The starting design is a 67-residue minibinder whose two helices lie against a largely helical surface of an ArsR/SmtB family transcription factor from Sneathiella. All structures and binding effects described here are computed, and however plausible they look, none has been measured.

Target sequence: MDTVHIAQTLAELGHQTRLEIFRTLVKAGPAGLSIGDIGSKLGVPASTLGFHIKGLVSVGLISQEKQGRAVICRPELAALTTVIRNLEAECCSEMAVLETEKEEA

Starting binder: SSMSEEELERLLERMEEFARMLRSAIRQVEREGGDGAEARREARRIQRAFLRALLEILRELWRWIMQ

Modelled complex:
């Protein structure tokens, strides 16, 4: 995963409404929720919800599937754990520290 | 976990502040010496500090999401 994708993912999570959408889906579990159910749980208008969900889908935090007339949203926890793992490797691993010191020499 | 709505708002504000600070610091490093080894070391040092702070914020968010 490249740095641009990590930055985009974090930018999408850095918003109160998008965090609440993502958490609501995580709590609902892998079966997911319809857009209507998410809106009912959060008290968010459909137009506003659609805007935020599009952002979360664009970075892979949410997937969508059409089931009949409904669109079901599901959380993609692996997208977030991958971001966390990549940040750990960039900031804090012994190999990352050693590589930085070699470059300075 | 124990994170309240007020604490979550503060966490998001810290995240936005760190992003602004990082952008400003990188632009200043580029202005002062964007072609030297010293400027590159300073930029990497700033990046690593930001990534560590961001990682701490993400771990707090992870706990809140999973609770």
């Amino acid at each position: 995963m490249d740095t641009v994708h990590i930055a985009q993912t974090l930018a999408e999570l850095g918003h109160q409404t998008r965090l609440e959408i993502f958490r609501t889906l995580v709590k609902a579990g892998p079966a997911g929720l319809s857009i209507g159910d998410i809106g009912s749980k959060l008290g968010v208008p459909a137009s506003t919800l659609g805007f935020h969900i599009k952002g979360l889908v664009s970075v892979g935090l949410i997937s969508q599937e059409k089931q009949g007339r409904a669109v079901i949203c599901r959380p993609e926890l692996a997208a977030l754990t991958t971001v966390i793992r990549n940040l750990e490797a960039e900031c804090c691993s012994e190999m990352a520290v050693l590589e930085t010191e070699k470059e300075e020499a | 976990s124990s994170m309240s709505e007020e604490e979550l708002e503060r966490l998001l504000e810290r995240m936005e502040e760190f992003a602004r600070m990082l952008r400003s610091a990188i632009r200043q490093v580029e202005r002062e010496g964007g072609d030297g080894a010293e400027a590159r070391r300073e930029a990497r040092r700033i990046q690593r500090a930001f990534l560590r702070a961001l990682l701490e914020i993400l771990r707090e968010l992870w706990r809140w999401i999973m609770q």

The binder's second helix makes most of the interface. Its Leu54 and Leu58 meet target Leu10, its Trp62 covers target Leu77, Leu80, Thr81 and Ile84, and its Arg59 forms a salt bridge with target Glu88. From the first helix, binder Leu12 and Met15 reach the stretch between target Leu10 and Leu19. Each variant is compared with its parent, the best design so far.

## Variant 1: position 48

The change p.Arg48Asn is predicted to impair binding. In the binder's second helix, Arg48 hydrogen-bonds to the backbone of target Glu90 and rests against Cys91. Asparagine is probably too short to do the same, but the variant cannot be placed reliably on the target. The starting design remains the parent.

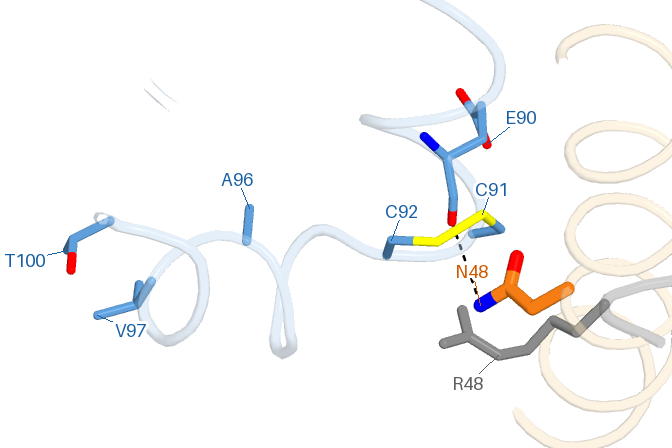
The site of p.Arg48Asn near target Glu90 and Cys91, with the old side chain gray, the new one orange and target residues blue. Each close-up shows one of several predicted models, with close polar atoms joined by dashes; the text follows the consensus of the predictions, so the two can differ.

## Variant 2: position 51

One helical turn along, p.Leu51Met is predicted to boost binding greatly. The leucine touches target Glu90 and Cys91; methionine keeps Glu90 and trades Cys91 for Thr3 and Leu87. Its longer, flexible side chain seems suited to spanning these two target helices. Elsewhere, binder Leu22 gains target Ala7 and binder Leu58 gains target Leu80, while binder Leu61 loses target Leu19. This variant becomes the parent.

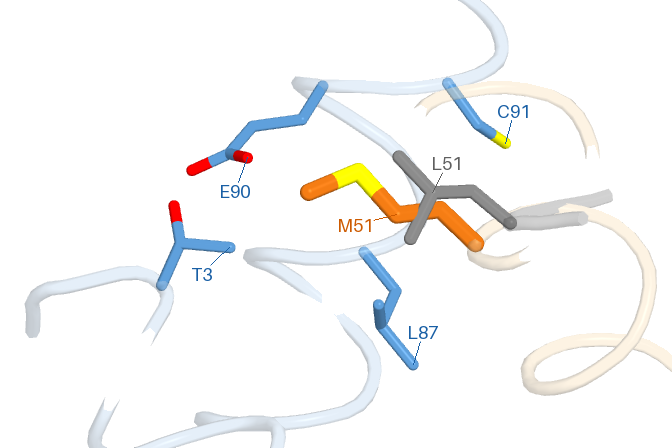
The change p.Leu51Met among target Thr3, Leu87, Glu90 and Cys91.

## Variant 3: positions 12 and 44

Together, p.Leu12Phe+p.Arg44Lys are predicted to diminish binding sharply. Binder Leu12 fits against target Gly14, Gln16 and Leu19, whereas binder Arg44, in the second helix, has no lasting contact. A rigid ring may be too bulky at position 12, but the variant has no dependable placement and neither change is isolated. Both are dropped.

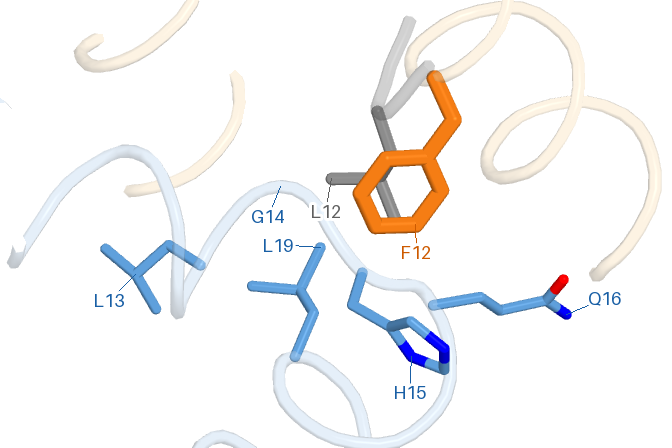
The change p.Leu12Phe beside target Gly14, Gln16 and Leu19.

## Variant 4: position 23

With p.Arg23Ser, predicted binding is essentially unchanged. Arg23, in the binder's first helix, lies against target Ala7 and hydrogen-bonds to Gln8, while the small serine only grazes Ala7. That hydrogen bond is apparently worth little, and the parent stays.

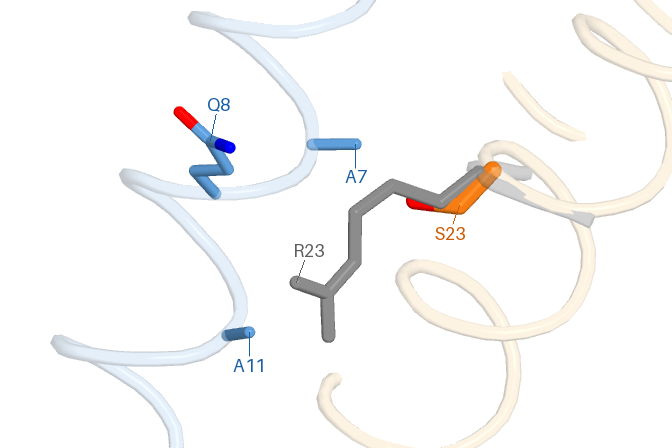
The change p.Arg23Ser opposite target Ala7 and Gln8.

## Variant 5: position 16

Also in the first helix, p.Glu16Arg is predicted to improve binding. The glutamate hardly reaches target Gly14, but arginine settles against it and hydrogen-bonds to its backbone. Glycine leaves the main chain accessible, and arginine can donate to a carbonyl where a charged glutamate cannot. Arg16 is carried forward.

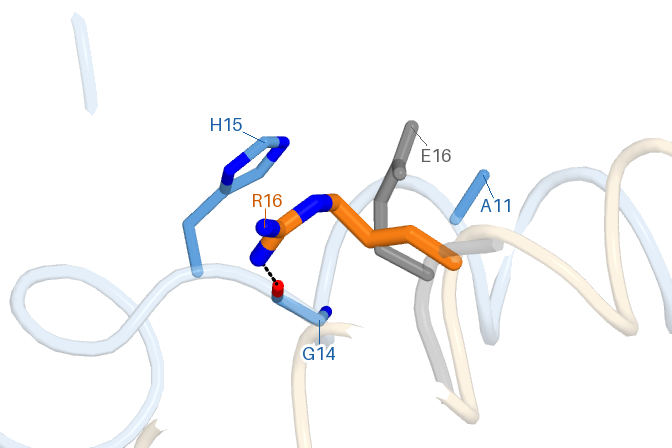
The change p.Glu16Arg near target Gly14 and His15.

## Variant 6: position 54

Binding is predicted to diminish with p.Leu54Ile. Both side chains contact target Leu10 from the second helix, so the differences lie elsewhere. Binder Leu55 gains target Ile84, but binder Met15, Ala19 and Leu22 lose target Leu10, Ala11 and Thr3, respectively. Isoleucine branches closer to the backbone and may disturb how the first helix sits. Leu54 is retained.

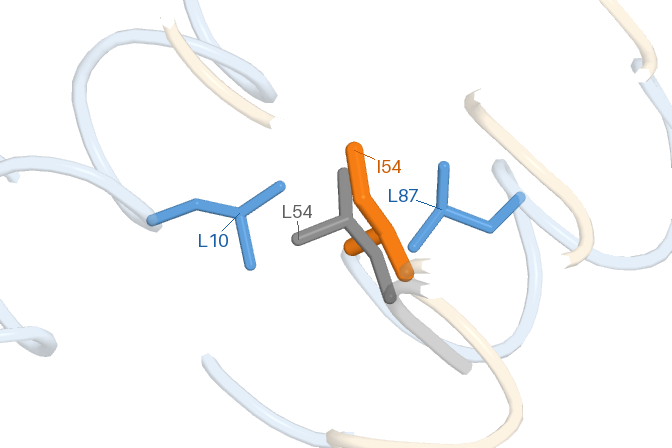
The change p.Leu54Ile beside target Leu10 and Leu87.

## Variant 7: positions 62 and 64

Near the end of the second helix, p.Trp62Tyr+p.Trp64Tyr is predicted to boost binding. Binder Tyr62 keeps target Leu80, Thr81 and Ile84 but gives up Leu77, which binder Met66 now touches. Binder Tyr64 preserves the tryptophan's contacts with target Leu19 and Arg23, including a backbone hydrogen bond, and adds hydrogen bonds to Glu20 and Arg23.

A ring tipped with a hydroxyl plausibly suits this border between nonpolar and charged residues, though the gain cannot be assigned to either change alone. Both enter the new parent.

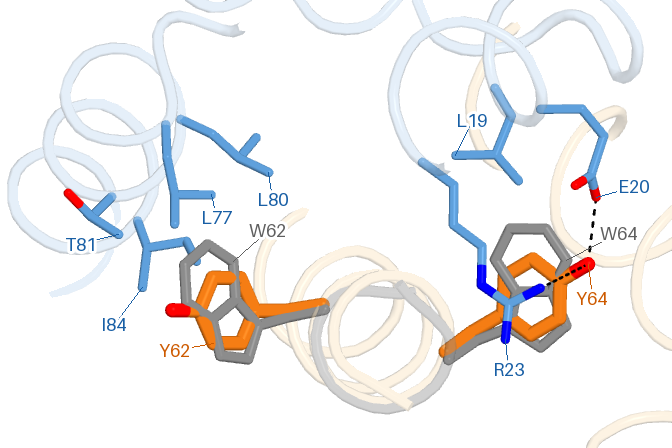
The changes p.Trp62Tyr+p.Trp64Tyr with target Leu19, Glu20, Arg23, Leu77, Leu80, Thr81 and Ile84.

## Variant 8: position 54

On this parent, p.Leu54Ile is predicted to impair binding. Contact with target Leu10 survives, but binder Arg16, Ala19 and Arg23 lose target His15, Ala11 and Ala7, respectively. The losses again fall on the first helix, suggesting that the shape of residue 54 helps position it. The change is discarded.

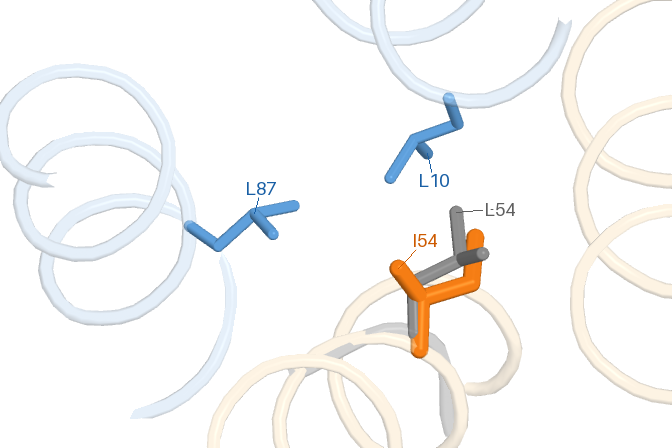
The change p.Leu54Ile next to target Leu10 and Leu87.

## Variant 9: position 67

At the binder's C-terminus, p.Gln67Asn leaves predicted binding about level. Glutamine makes backbone hydrogen bonds with target Arg23 and Lys27, and asparagine keeps only the link to Lys27. Bonding through the backbone may explain why side-chain length matters little here. The parent keeps Gln67.

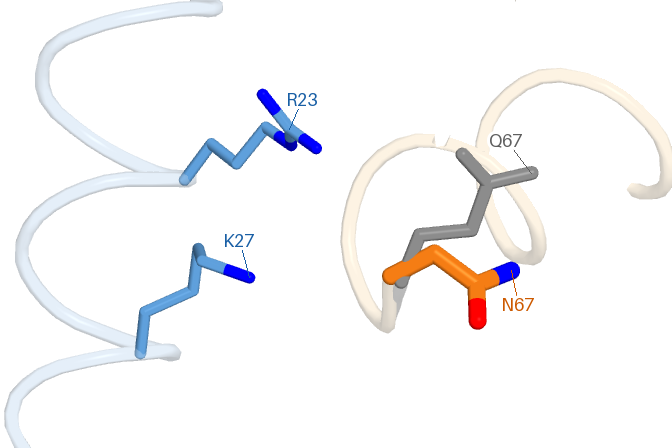
The change p.Gln67Asn near target Arg23 and Lys27.

## Variant 10: position 9

No appreciable shift in binding is predicted for p.Glu9Thr. Early in the first helix, the glutamate just brushes target Gln16, and threonine hydrogen-bonds to it. Such a peripheral bond may merely replace one with water. It is not carried forward.

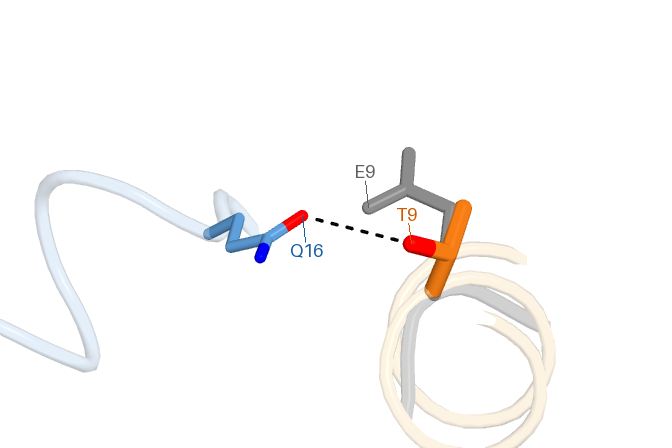
The change p.Glu9Thr beside target Gln16.

## Variant 11: positions 9 and 54

The combination p.Glu9Gln+p.Leu54Ile is predicted to diminish binding. Binder Gln9 gains a hydrogen bond to target Gln16, and binder Ile54 still meets target Leu10. However, binder Arg16, Ala19 and Leu22 lose target His15, Ala11 and Ala7, respectively. Since isoleucine alone sets this parent back, it is the likely cause, and the new bond does not make up for it. Neither change is kept.

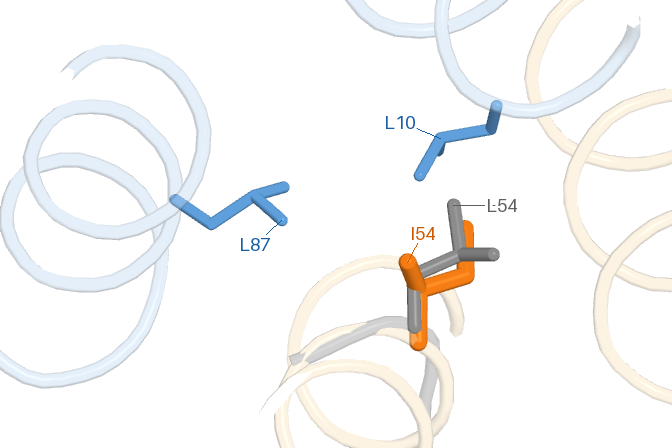
The change p.Leu54Ile with target Leu10 and Leu87.

## Variant 12: positions 44 and 54

For p.Arg44Asn+p.Leu54Phe, binding is predicted to be severely impaired. In the parent, binder Arg44 makes no consistent contact and binder Leu54 meets target Leu10; the variant yields no trustworthy arrangement. Crowding by phenylalanine would fit the sensitivity of position 54. Still, Arg44 also changes in variant 3, so an indirect role for it cannot be excluded. The parent stands.

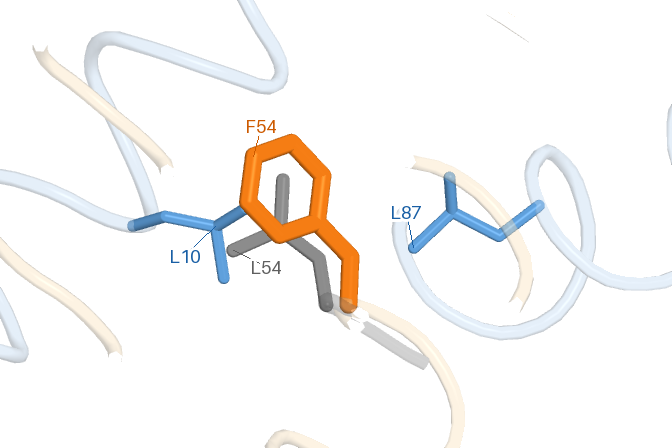
The change p.Leu54Phe facing target Leu10 and Leu87.

## Variant 13: position 62

Removing a hydroxyl with p.Tyr62Phe has little predicted effect on binding. Either ring lies against target Leu80, Thr81 and Ile84, so this mostly nonpolar patch seems to need the ring rather than its polar tip. Tyr62 stays.

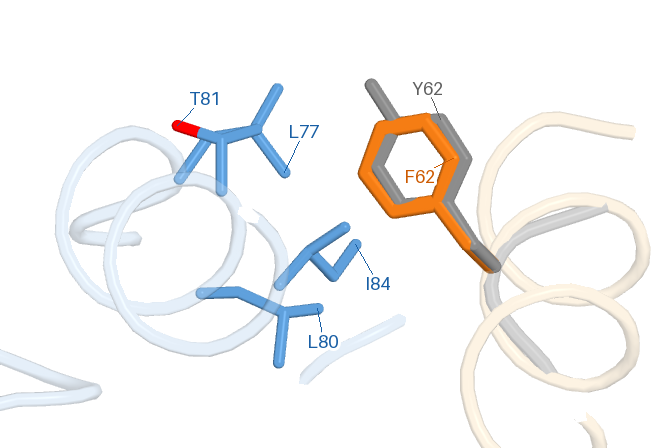
The change p.Tyr62Phe over target Leu80, Thr81 and Ile84.

## Variant 14: position 51

The change p.Met51Ala is predicted to impair binding. Where methionine spans target Thr3, Leu87 and Glu90, alanine only skims Leu87. Binder Gln47, Leu54 and Leu55 pick up target Thr3, Leu87 and Ile84, respectively, but binder Leu8 and Leu12 lose target Leu19, and binder Arg16 loses target His15. The neighbors apparently cannot replace methionine's reach, and Met51 remains.

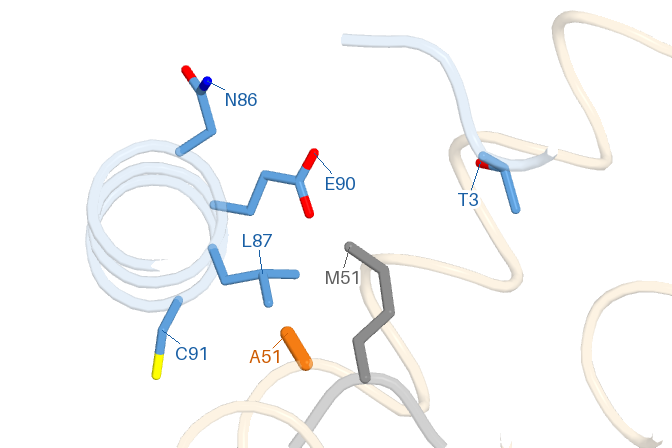
The change p.Met51Ala among target Thr3, Leu87 and Glu90.

## Variant 15: positions 16 and 59

Binding is predicted to diminish under p.Arg16Lys+p.Arg59Ser. Binder Lys16 scarcely meets target Gly14, losing arginine's backbone hydrogen bond and its contact with His15. Binder Ser59 forfeits the salt bridge to target Glu88, while binder Ala19 gains target Leu10. Either loss could explain the result, and the parent keeps both arginines.

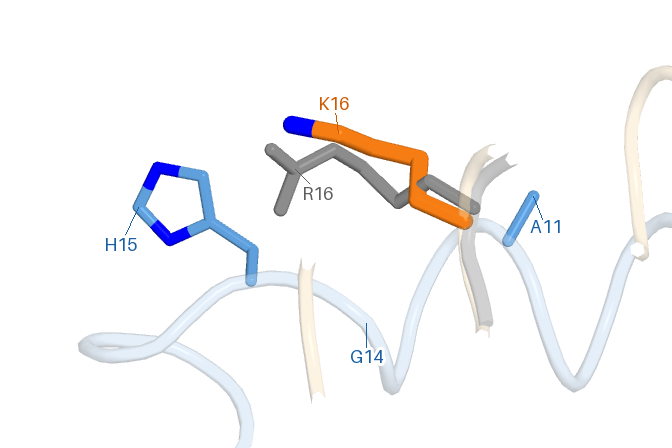
The change p.Arg16Lys near target Gly14 and His15.

## Variant 16: position 45

Predicted binding holds steady with p.Arg45Gln. Neither side chain engages the target consistently from this part of the second helix, which probably explains the indifference. The parent is unchanged.

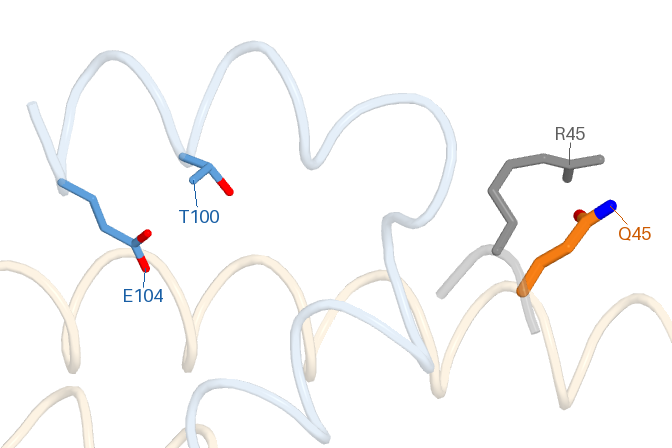
The change p.Arg45Gln with target Thr100 and Glu104.

## Variant 17: positions 19 and 23

In the first helix, p.Ala19Met+p.Arg23Glu is predicted to impair binding. Binder Met19 adds target Ala7 and Leu10 to alanine's contact with Ala11, while binder Glu23 lets go of target Ala7. Binder Met15, Arg16 and Leu22 also lose target Leu13, His15 and Thr3, respectively. Methionine may wedge the helix away; serine was tolerated at position 23, but that does not clear an acidic residue there. Both changes are dropped.

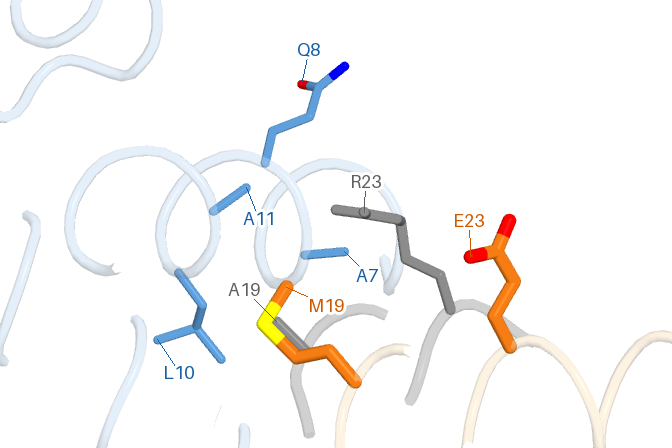
The changes p.Ala19Met+p.Arg23Glu opposite target Ala7, Leu10 and Ala11.

## The resulting design

The best design is variant 7, carrying p.Glu16Arg+p.Leu51Met+p.Trp62Tyr+p.Trp64Tyr. Its interface is modelled with confidence, and it is predicted to bind far better than the starting design.

Final binder: SSMSEEELERLLERMREFARMLRSAIRQVEREGGDGAEARREARRIQRAFMRALLEILRELYRYIMQ

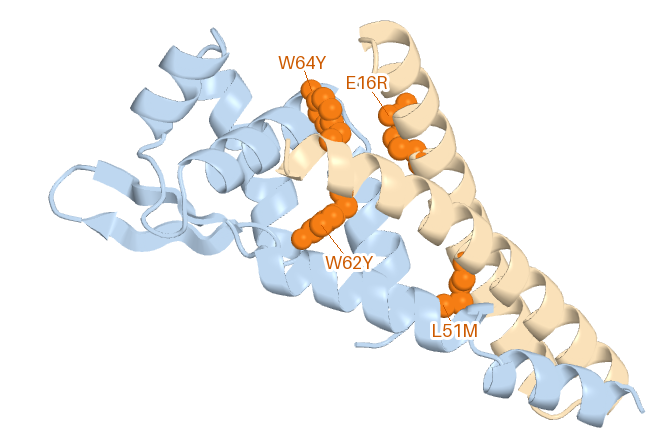
The whole final complex, with the target pale blue, the binder pale orange and side chains that differ from the start as orange spheres.

The predictions favor a closely fitted nonpolar core. On the binder, that means a long, flexible methionine at 51 to reach target Thr3 and Leu87, leucine rather than isoleucine at 54 against target Leu10, and an aromatic ring at 62 over target Leu80, Thr81 and Ile84. Binder Leu12, Leu55, Leu58 and Ile65 complete the modelled surface.

Around that core, they favor arginine at binder position 16 for the backbone of target Gly14, and arginine at 48 beside target Cys91. Binder Tyr64, bonding to target Glu20 and Arg23, and binder Arg59, paired with target Glu88, also look worth keeping, although neither was changed alone. The single changes at binder positions 9, 23, 45 and 67 make little difference.

The predictions argue against shortening binder residues 48 or 51 and, less certainly because these changes came in pairs, against adding bulk at 12, 19 or 54.